Scientist: How does the starting antibody Fv sit on its target, the HPr domain of the multiphosphoryl transfer protein from Haemophilus influenzae?

Target: AIEAVFVIKNEQGLHARPSAILVNEVKKYNASVAVQNLDRNSQLVSAKSLMKIVALGVVKGTRLRFVATGEEAQQAIDGIGAVIESGLGE

Starting design: VH: QVQLVQSGAEVKKPGASVKVSCKASGYTFTRNSIHWVRQAPGQGLEWMGWIIPRYGVTNYAQKVQGRVTMTADTSTSTAYMDLRSLRSDDTAVYYCARLDFGLGMDVWGQGTTVTVSS VL: DIVMTQTPLSLSVTPGQPASISCKSSQSFDDEDIKIVFYWYLQKPGQPPQLLIYEVSNLASGVPDRFSGSGSGTDFTLKISRVEAEDVGIYYCMQTQQSPNTFGQGTKVEIK

Structure prediction before any mutation:
């Protein structure tokens, strides 16, 4: 498994559009990806579920922990990091 | 061949600090989190926190929040747990463990006994 | 915090007989898209804990097949089909689904 922590930079957090961009990135890979909000001590939830990601309550500065397993786990983590760094469409 | 080797036993007085080291070998140190778990005499296992060495990000159990600092030196593949303001109920064996998520804590250090007595 | 409650806390077993240990979590772990990160550990006398079962039901490397794990939601079970002398120790369940990671209280297994 591959673990990573990324900080959300979006001014309004992960509302529907940036969340959808994140979900779509995750879905590109043959990997199981879980995510949690470290600042709220959330449970790990599927990073492929738009509803669960929106429910994480992510705001600017939130630390998200991602855990990926499977054949393309590293590629998934790299892709997730890249879209977050690029601002998730904002 | 994967090993976590911890520093030796410590005897401390209340109010002091202890720093336990955990040297990793046989795997890529930066790929996995290092977890710290303690066990008071005759008691169960108590999770204290983790560090992800690649990012230096930590997460601590609330019971020790404010008194513990976990660090990692990637150049020496060594994790450290510094517990300050020691109390008698901190007397325990302290373990480091590698967590490979999904697989769990599959590699444990040998344990470091810390005794806090007046 | 997720509380993990084991029963029984102590178990005395005749060699060759089965044993069963229950672990109940204070919160459900069901998620359709990710595996439940739930584990069983054995701590033999004088040793660090060792991993027995991961993801509820998968045996760790080198663990004999007389061990099995099952469960979902809040209820999880470890079974030993025939207890042997080398199985003596304290068994712990653990979850890593939510921080803080938490262990059950432990179940001491002894041979009668």
């Amino acid at each position: 498994a591959i673990e990573a922590v990324f900080v959300i930079k979006n001014e309004q957090g992960l509302h529907a559009r940036p969340s959808a961009i994140l979900v779509n990135e995750v879905k590109k890979y043959n990997a199981s990806v879980a995510v949690q909000n470290l600042d709220r001590n959330s449970q790990l939830v599927s990073a492929k579920s738009l509803m669960k990601i929106v429910a994480l309550g992510v705001v600017k500065g939130t630390r998200l922990r991602f855990v990926a397993t499977g054949e393309e786990a590293q590629q998934a983590i790299d892709g997730i990091g890249a879209v977050i760094e690029s601002g998730l469409g904002e | 061949q994967v090993q976590l080797v911890q520093s030796g036993a410590e005897v401390k007085k209340p109010g002091a600090s202890v720093k336990v080291s955990c040297k990793a070998s046989g795997y890529t140190f930066t790929r996995n989190s290092i977890h710290w778990v303690r066990q008071a005499p005759g008691q169960g296992l108590e999770w204290m926190g983790w560090i992800i060495p690649r990012y230096g990000v930590t997460n601590y159990a609330q019971k020790v929040q404010g008194r513990v600092t976990m660090t990692a030196d990637t150049s020496t593949s060594t994790a450290y747990m510094d517990l300050r303001s020691l109390r008698s109920d901190d007397t325990a064996v302290y373990y480091c463990a590698r967590l490979d998520f999904g697989l769990g804590m599959d590699v444990w250090g040998q344990g470091t006994t810390v005794t806090v007595s007046s | 915090d997720i509380v993990m409650t084991q029963t029984p806390l102590s178990l005395s077993v005749t060699p060759g007989q089965p044993a069963s240990i229950s672990c109940k979590s204070s919160q459900s772990f069901d998620d359709e898209d990710i595996k439940i990160v739930f584990y069983w550990y054995l701590q033999k006398p004088g040793q660090p804990p060792q991993l027995l079962i991961y993801e509820v039901s998968n045996l760790a490397s080198g663990v004999p097949d007389r061990f099995s794990g099952s469960g979902s939601g809040t209820d999880f079970t470890l079974k030993i089909s025939r207890v042997e002398a080398e199985d003596v120790g304290i068994y712990y369940c653990m979850q890593t689904q939510q921080s803080p990671n938490t262990f059950g209280q432990g179940t001491k297994v002894e041979i009668k």

Colleague: Nothing here is measured; structures and binding effects alike are computed. Numbering is sequential along each chain, and residues without a VH or VL label are the target's.

VH covers the target's N-terminal stretch and nearby strands. VH Ser33 hydrogen-bonds to Glu3, VH Trp50 rests on Leu38 and Arg65, and VH Phe101 meets Leu44 and Val67. VL follows the loop from Asn41 to Ser46, with VL Ile34 lying against it and VL Gln97 pairing backbones with Leu44.

Scientist: Is the VH I52V variant a stronger binder than the starting design?

Colleague: No, it is predicted to be equivalent. In CDR-H2, the isoleucine only grazes Glu3 and Val5, and the shorter valine grazes just Glu3. There seems to be little packing to lose.

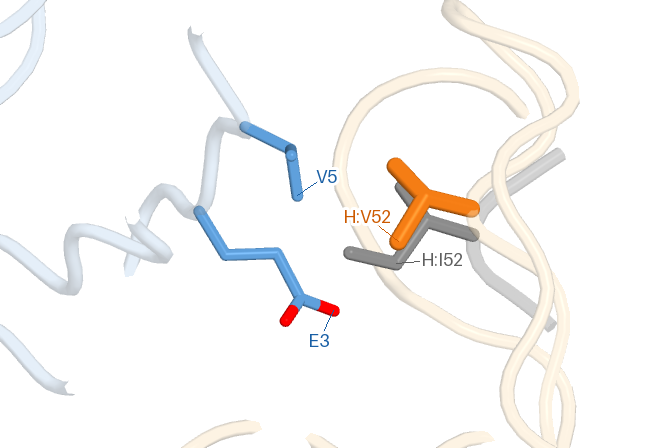
VH I52V beside Glu3 and Val5, with the old side chain gray, the new one orange and target residues blue. Only one of the repeated predictions is pictured each time, with dashes for its possible hydrogen bonds; the text follows the consensus of the predictions, so the two can differ.

Scientist: If the binder carried VH S33N, would its binding get stronger?

Colleague: No, modelled binding stays about the same. Serine and asparagine both hydrogen-bond to Glu3 from CDR-H1, so either small donor appears to suit that acidic residue.

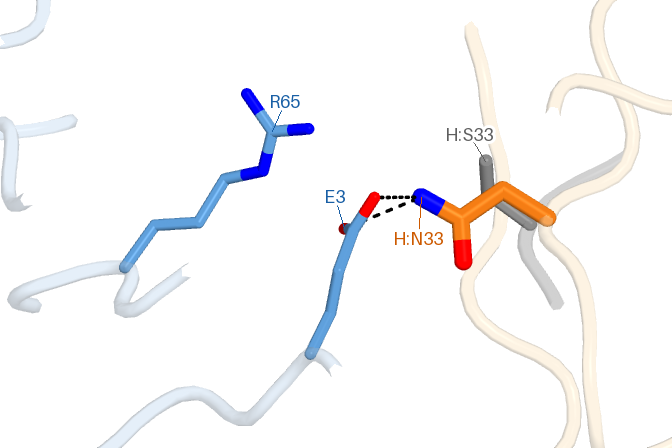
VH S33N with target Glu3 and Arg65.

Scientist: Does VL I34V+F38L retain less affinity than the starting design?

Colleague: No, it is expected to retain about the same. At VL 34, in CDR-L1, valine keeps isoleucine's contacts with Leu44, Val45 and Ser46 but loses Ala34. Neither side chain at VL 38 has any lasting contact with the target.

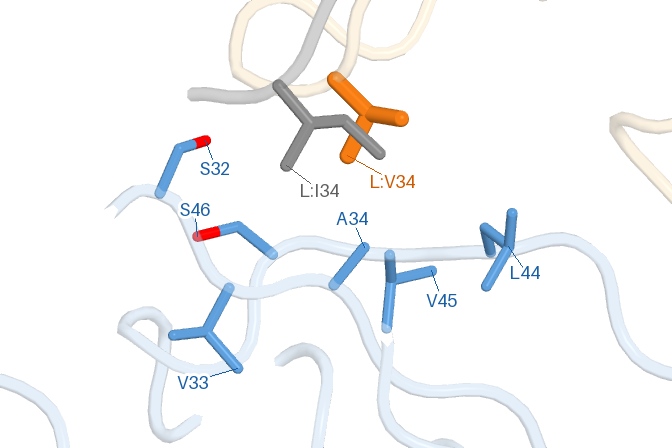
VL I34V with target Ala34, Leu44, Val45 and Ser46.

Scientist: Does VL I34V alone make a stronger binder?

Colleague: No, the prediction is again equivalent. Here valine reaches all of isoleucine's partners, including Ala34, which suggests the extra carbon adds little. The starting design remains the best design so far.

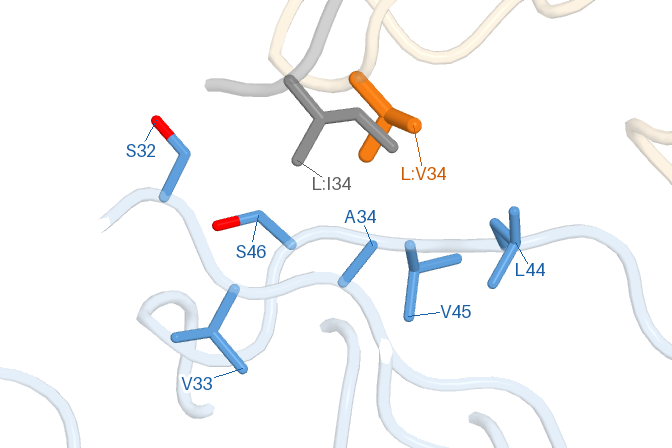
VL I34V alone, near target Ala34 and Leu44 to Ser46.

Scientist: Would VL T96V strengthen binding?

Colleague: Yes, predicted binding gets far stronger, and this becomes the best design so far. The local contacts don't explain it, since threonine and valine both merely brush Leu44. Elsewhere, VH Arg31 gains packing against Ile2 and a backbone pairing with Glu3, while VH Asn32 bonds to the Ala1 backbone. Replacing a hydroxyl with a methyl may settle CDR-L3 and improve how the Fv sits, but that is an inference.

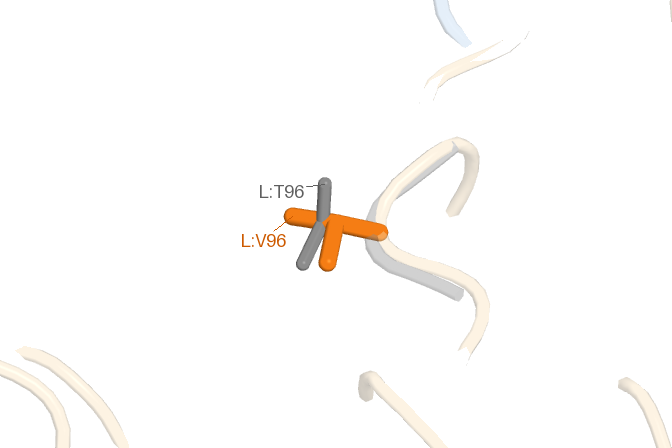
VL T96V, with no target residue near enough to be drawn.

Scientist: Does adding VL I34E+Q97R leave less affinity than the best design so far?

Colleague: Yes, far less in the prediction, and the binder shifts position. Glutamate at VL 34 gives up isoleucine's packing on Ala34 and Leu44 to Ser46. Arginine at VL 97 keeps the backbone pairing with Leu44 and bonds to Gln43, but loses glutamine's side-chain bond to the Leu44 backbone. A charge may be unwelcome beside those nonpolar residues, though this trial cannot separate the two substitutions.

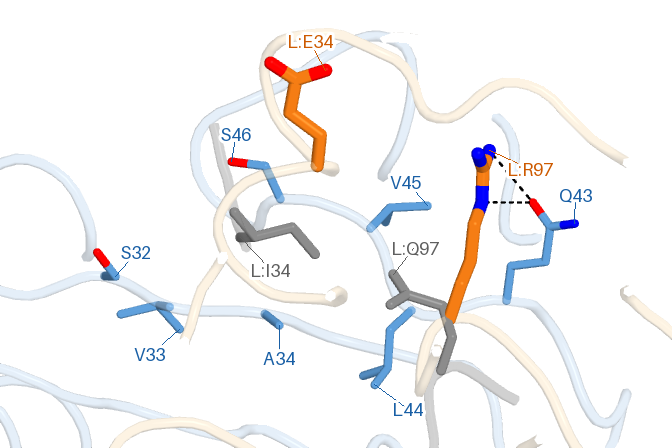
VL I34E+Q97R with target Ala34 and Gln43 to Ser46.

Scientist: Is the VL I34H variant a stronger binder than the best design so far?

Colleague: Yes, it is predicted to be stronger, and it is carried forward with VL T96V. Isoleucine offers only packing, whereas histidine stays against Val45 and Ser46 and hydrogen-bonds to the Leu44 backbone. Nearby, VL Asp30 gains contacts with Gln43 and Val45. A ring that can both pack and bond plausibly suits a loop with exposed backbone.

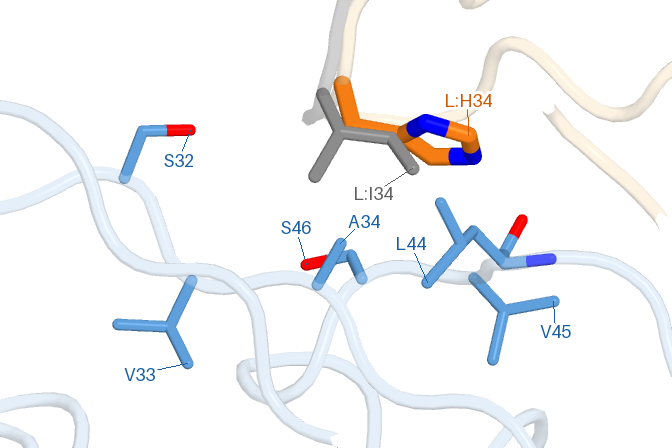
VL I34H with target Ala34, Leu44, Val45 and Ser46.

Scientist: If that design carried VL Q97L, would it bind more strongly?

Colleague: No, computed binding weakens greatly instead. Leucine lies against Gln43 and Leu44 and preserves the backbone pairing, but it cannot make glutamine's side-chain hydrogen bonds to Gln43 and the Leu44 backbone. The bond from VL Ser28 to Gln43 also goes. Nonpolar contact apparently cannot replace this polar network.

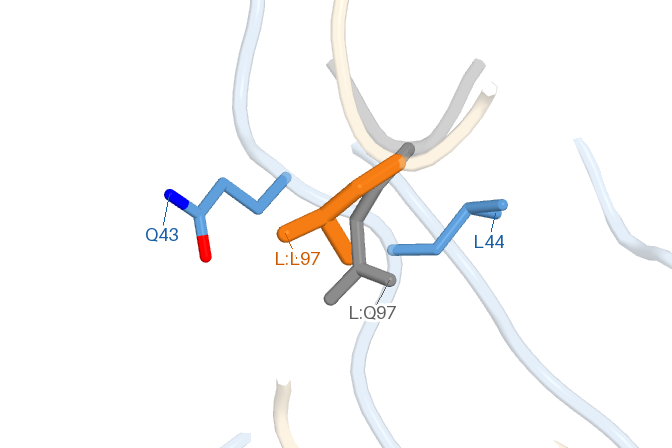
VL Q97L with target Gln43 and Leu44.

Scientist: Does VL Q98S retain less affinity than the best design so far?

Colleague: Yes, it is predicted to retain less. This CDR-L3 glutamine bonds to the Asn41 backbone and touches Ser42 and Gln43. Serine keeps only the Gln43 contact, probably because it is too short to span the gap. VL His34 also loses its bond to Leu44.

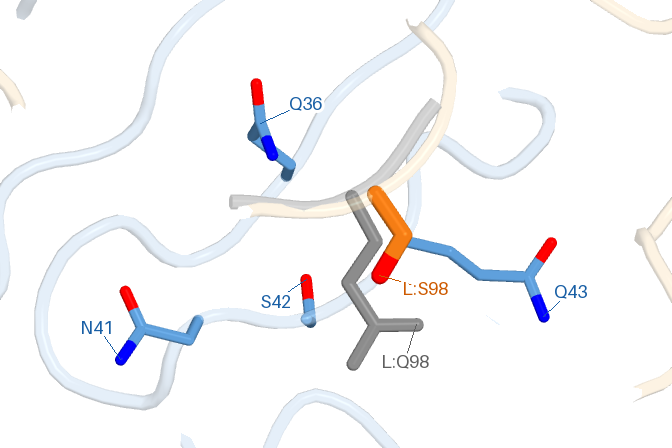
VL Q98S with target Asn41, Ser42 and Gln43.

Scientist: Is the VL V37F variant a stronger binder?

Colleague: Yes, slightly stronger in the model, so it is kept. Valine scarcely reaches Leu44 from CDR-L1, while the larger phenylalanine settles against it, a natural nonpolar match. VL Asp30 gains contacts with Ser46 and Lys52, but VH Arg31 and VH Asn32 lose theirs at the target's N-terminus, which may limit the benefit.

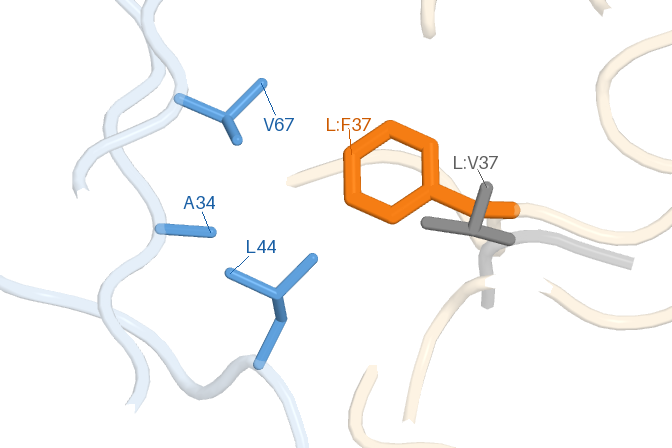
VL V37F with target Ala34, Leu44 and Val67.

Scientist: Would binding get stronger with VL E32N+S99N added?

Colleague: Yes, predicted binding gets slightly stronger, and both are carried forward. VL Glu32 contacts Ser46 and forms a salt bridge with Lys52. Asparagine instead nestles against Ala34, Leu44 and Val45 and bonds to the backbone from Leu44 to Ser46. At VL 99, serine's packing on Asn41 gives way to glancing contacts with Gln36, Leu38, Asn41 and Arg65. The N-terminal contacts return, while VL Asp30 loses its salt bridge to Lys52. Neither substitution can take sole credit.

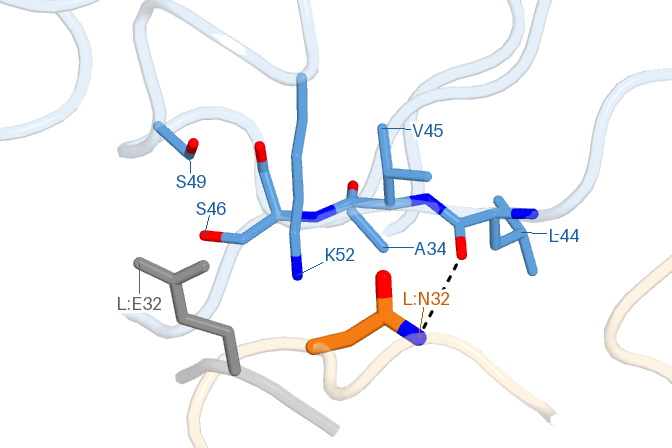
VL E32N with target Ala34, Leu44 to Ser46, and Lys52.

Scientist: Does the reversal, VL N32E, leave less affinity?

Colleague: No, expected affinity is about the same. Glutamate trades asparagine's backbone bonds for the Lys52 salt bridge and contact with Ser46. The two arrangements seem comparable, which cautions against crediting those backbone bonds for the previous gain. VL Asn32 stays.

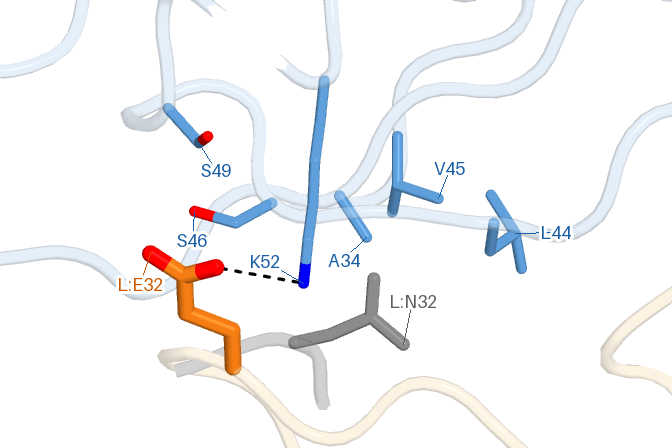
VL N32E with target Leu44 to Ser46 and Lys52.

Scientist: Is VH F101I a stronger binder than the best design so far?

Colleague: No, it is modelled as equivalent, so phenylalanine stays. From CDR-H3, the ring spans Glu3, Leu44, Arg65 and Val67, whereas isoleucine holds only Val67. That nonpolar contact may be enough, or new packing by VH Ile52 on Glu3 and VH Asp100 on Ala1 may compensate.

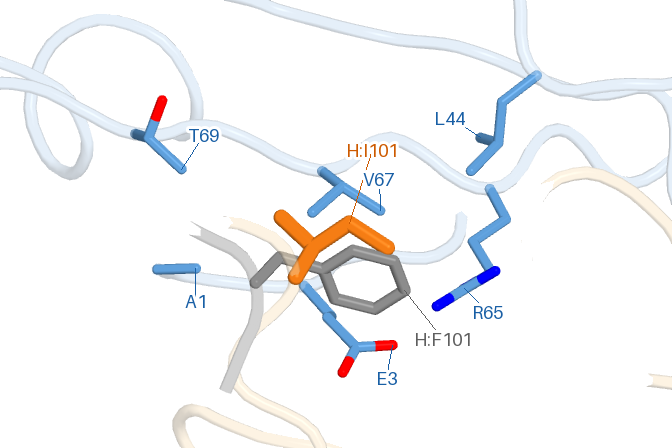
VH F101I with target Glu3, Leu44, Arg65 and Val67.

Scientist: If the binder carried VL N99Y, would its binding get stronger?

Colleague: No, predicted binding stays about the same, and the substitution is not kept. Tyrosine turns asparagine's glancing contacts into packing against Asn41, while contacts elsewhere come and go. The position appears to accept bulk without rewarding it.

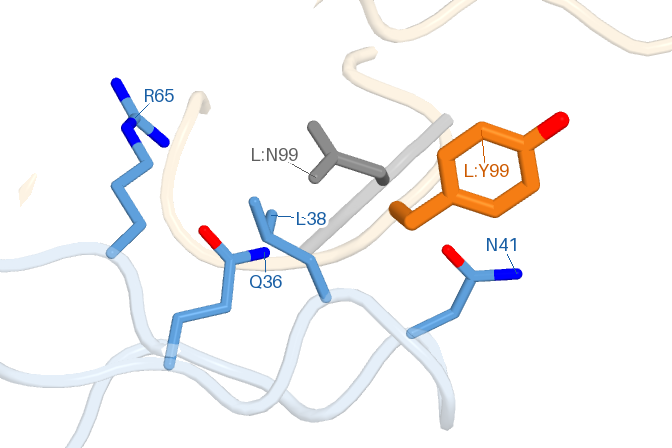
VL N99Y with target Gln36, Leu38, Asn41 and Arg65.

Scientist: Which design is best overall?

Colleague: The one with VL E32N+I34H+V37F+T96V+S99N and an unchanged VH. It is predicted to bind far better than the start, and its interface is modelled with confidence.

Final design: VH: QVQLVQSGAEVKKPGASVKVSCKASGYTFTRNSIHWVRQAPGQGLEWMGWIIPRYGVTNYAQKVQGRVTMTADTSTSTAYMDLRSLRSDDTAVYYCARLDFGLGMDVWGQGTTVTVSS VL: DIVMTQTPLSLSVTPGQPASISCKSSQSFDDNDHKIFFYWYLQKPGQPPQLLIYEVSNLASGVPDRFSGSGSGTDFTLKISRVEAEDVGIYYCMQVQQNPNTFGQGTKVEIK

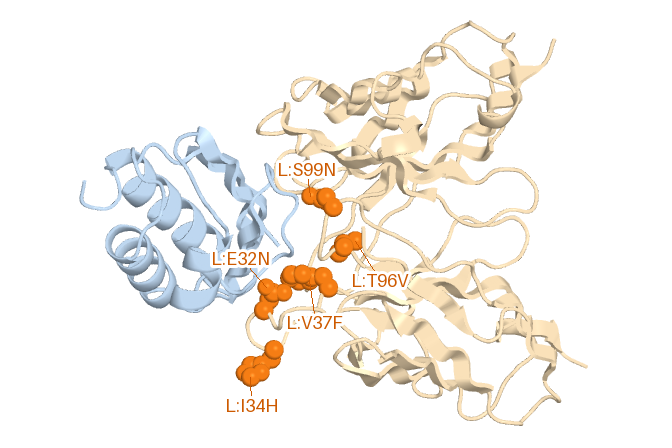
The final complex, with the target pale blue, the binder pale orange and side chains that differ from the start as orange spheres.

Scientist: What does this target want from a binder?

Colleague: The predictions favor hydrogen bonds to the backbone from Asn41 to Ser46, with nonpolar packing around Leu44. That means glutamine's reach and polarity at VL 97 and VL 98, and, more modestly, phenylalanine at VL 37. They also favor valine at VL 96, whose large benefit seems indirect, and histidine at VL 34, although its direct contacts do not persist in the final model. VL 32 accepts asparagine for the backbone or glutamate for Lys52.

Over the strands, the favored design keeps a small donor at VH 33 for Glu3, VH Trp50 against Leu38 and Arg65, and a hydrophobic side chain at VH 101 for Val67, though no trial varies the tryptophan. The predictions disfavor leucine at VL 97, shortening VL 98 to serine, and the charged combination VL I34E+Q97R.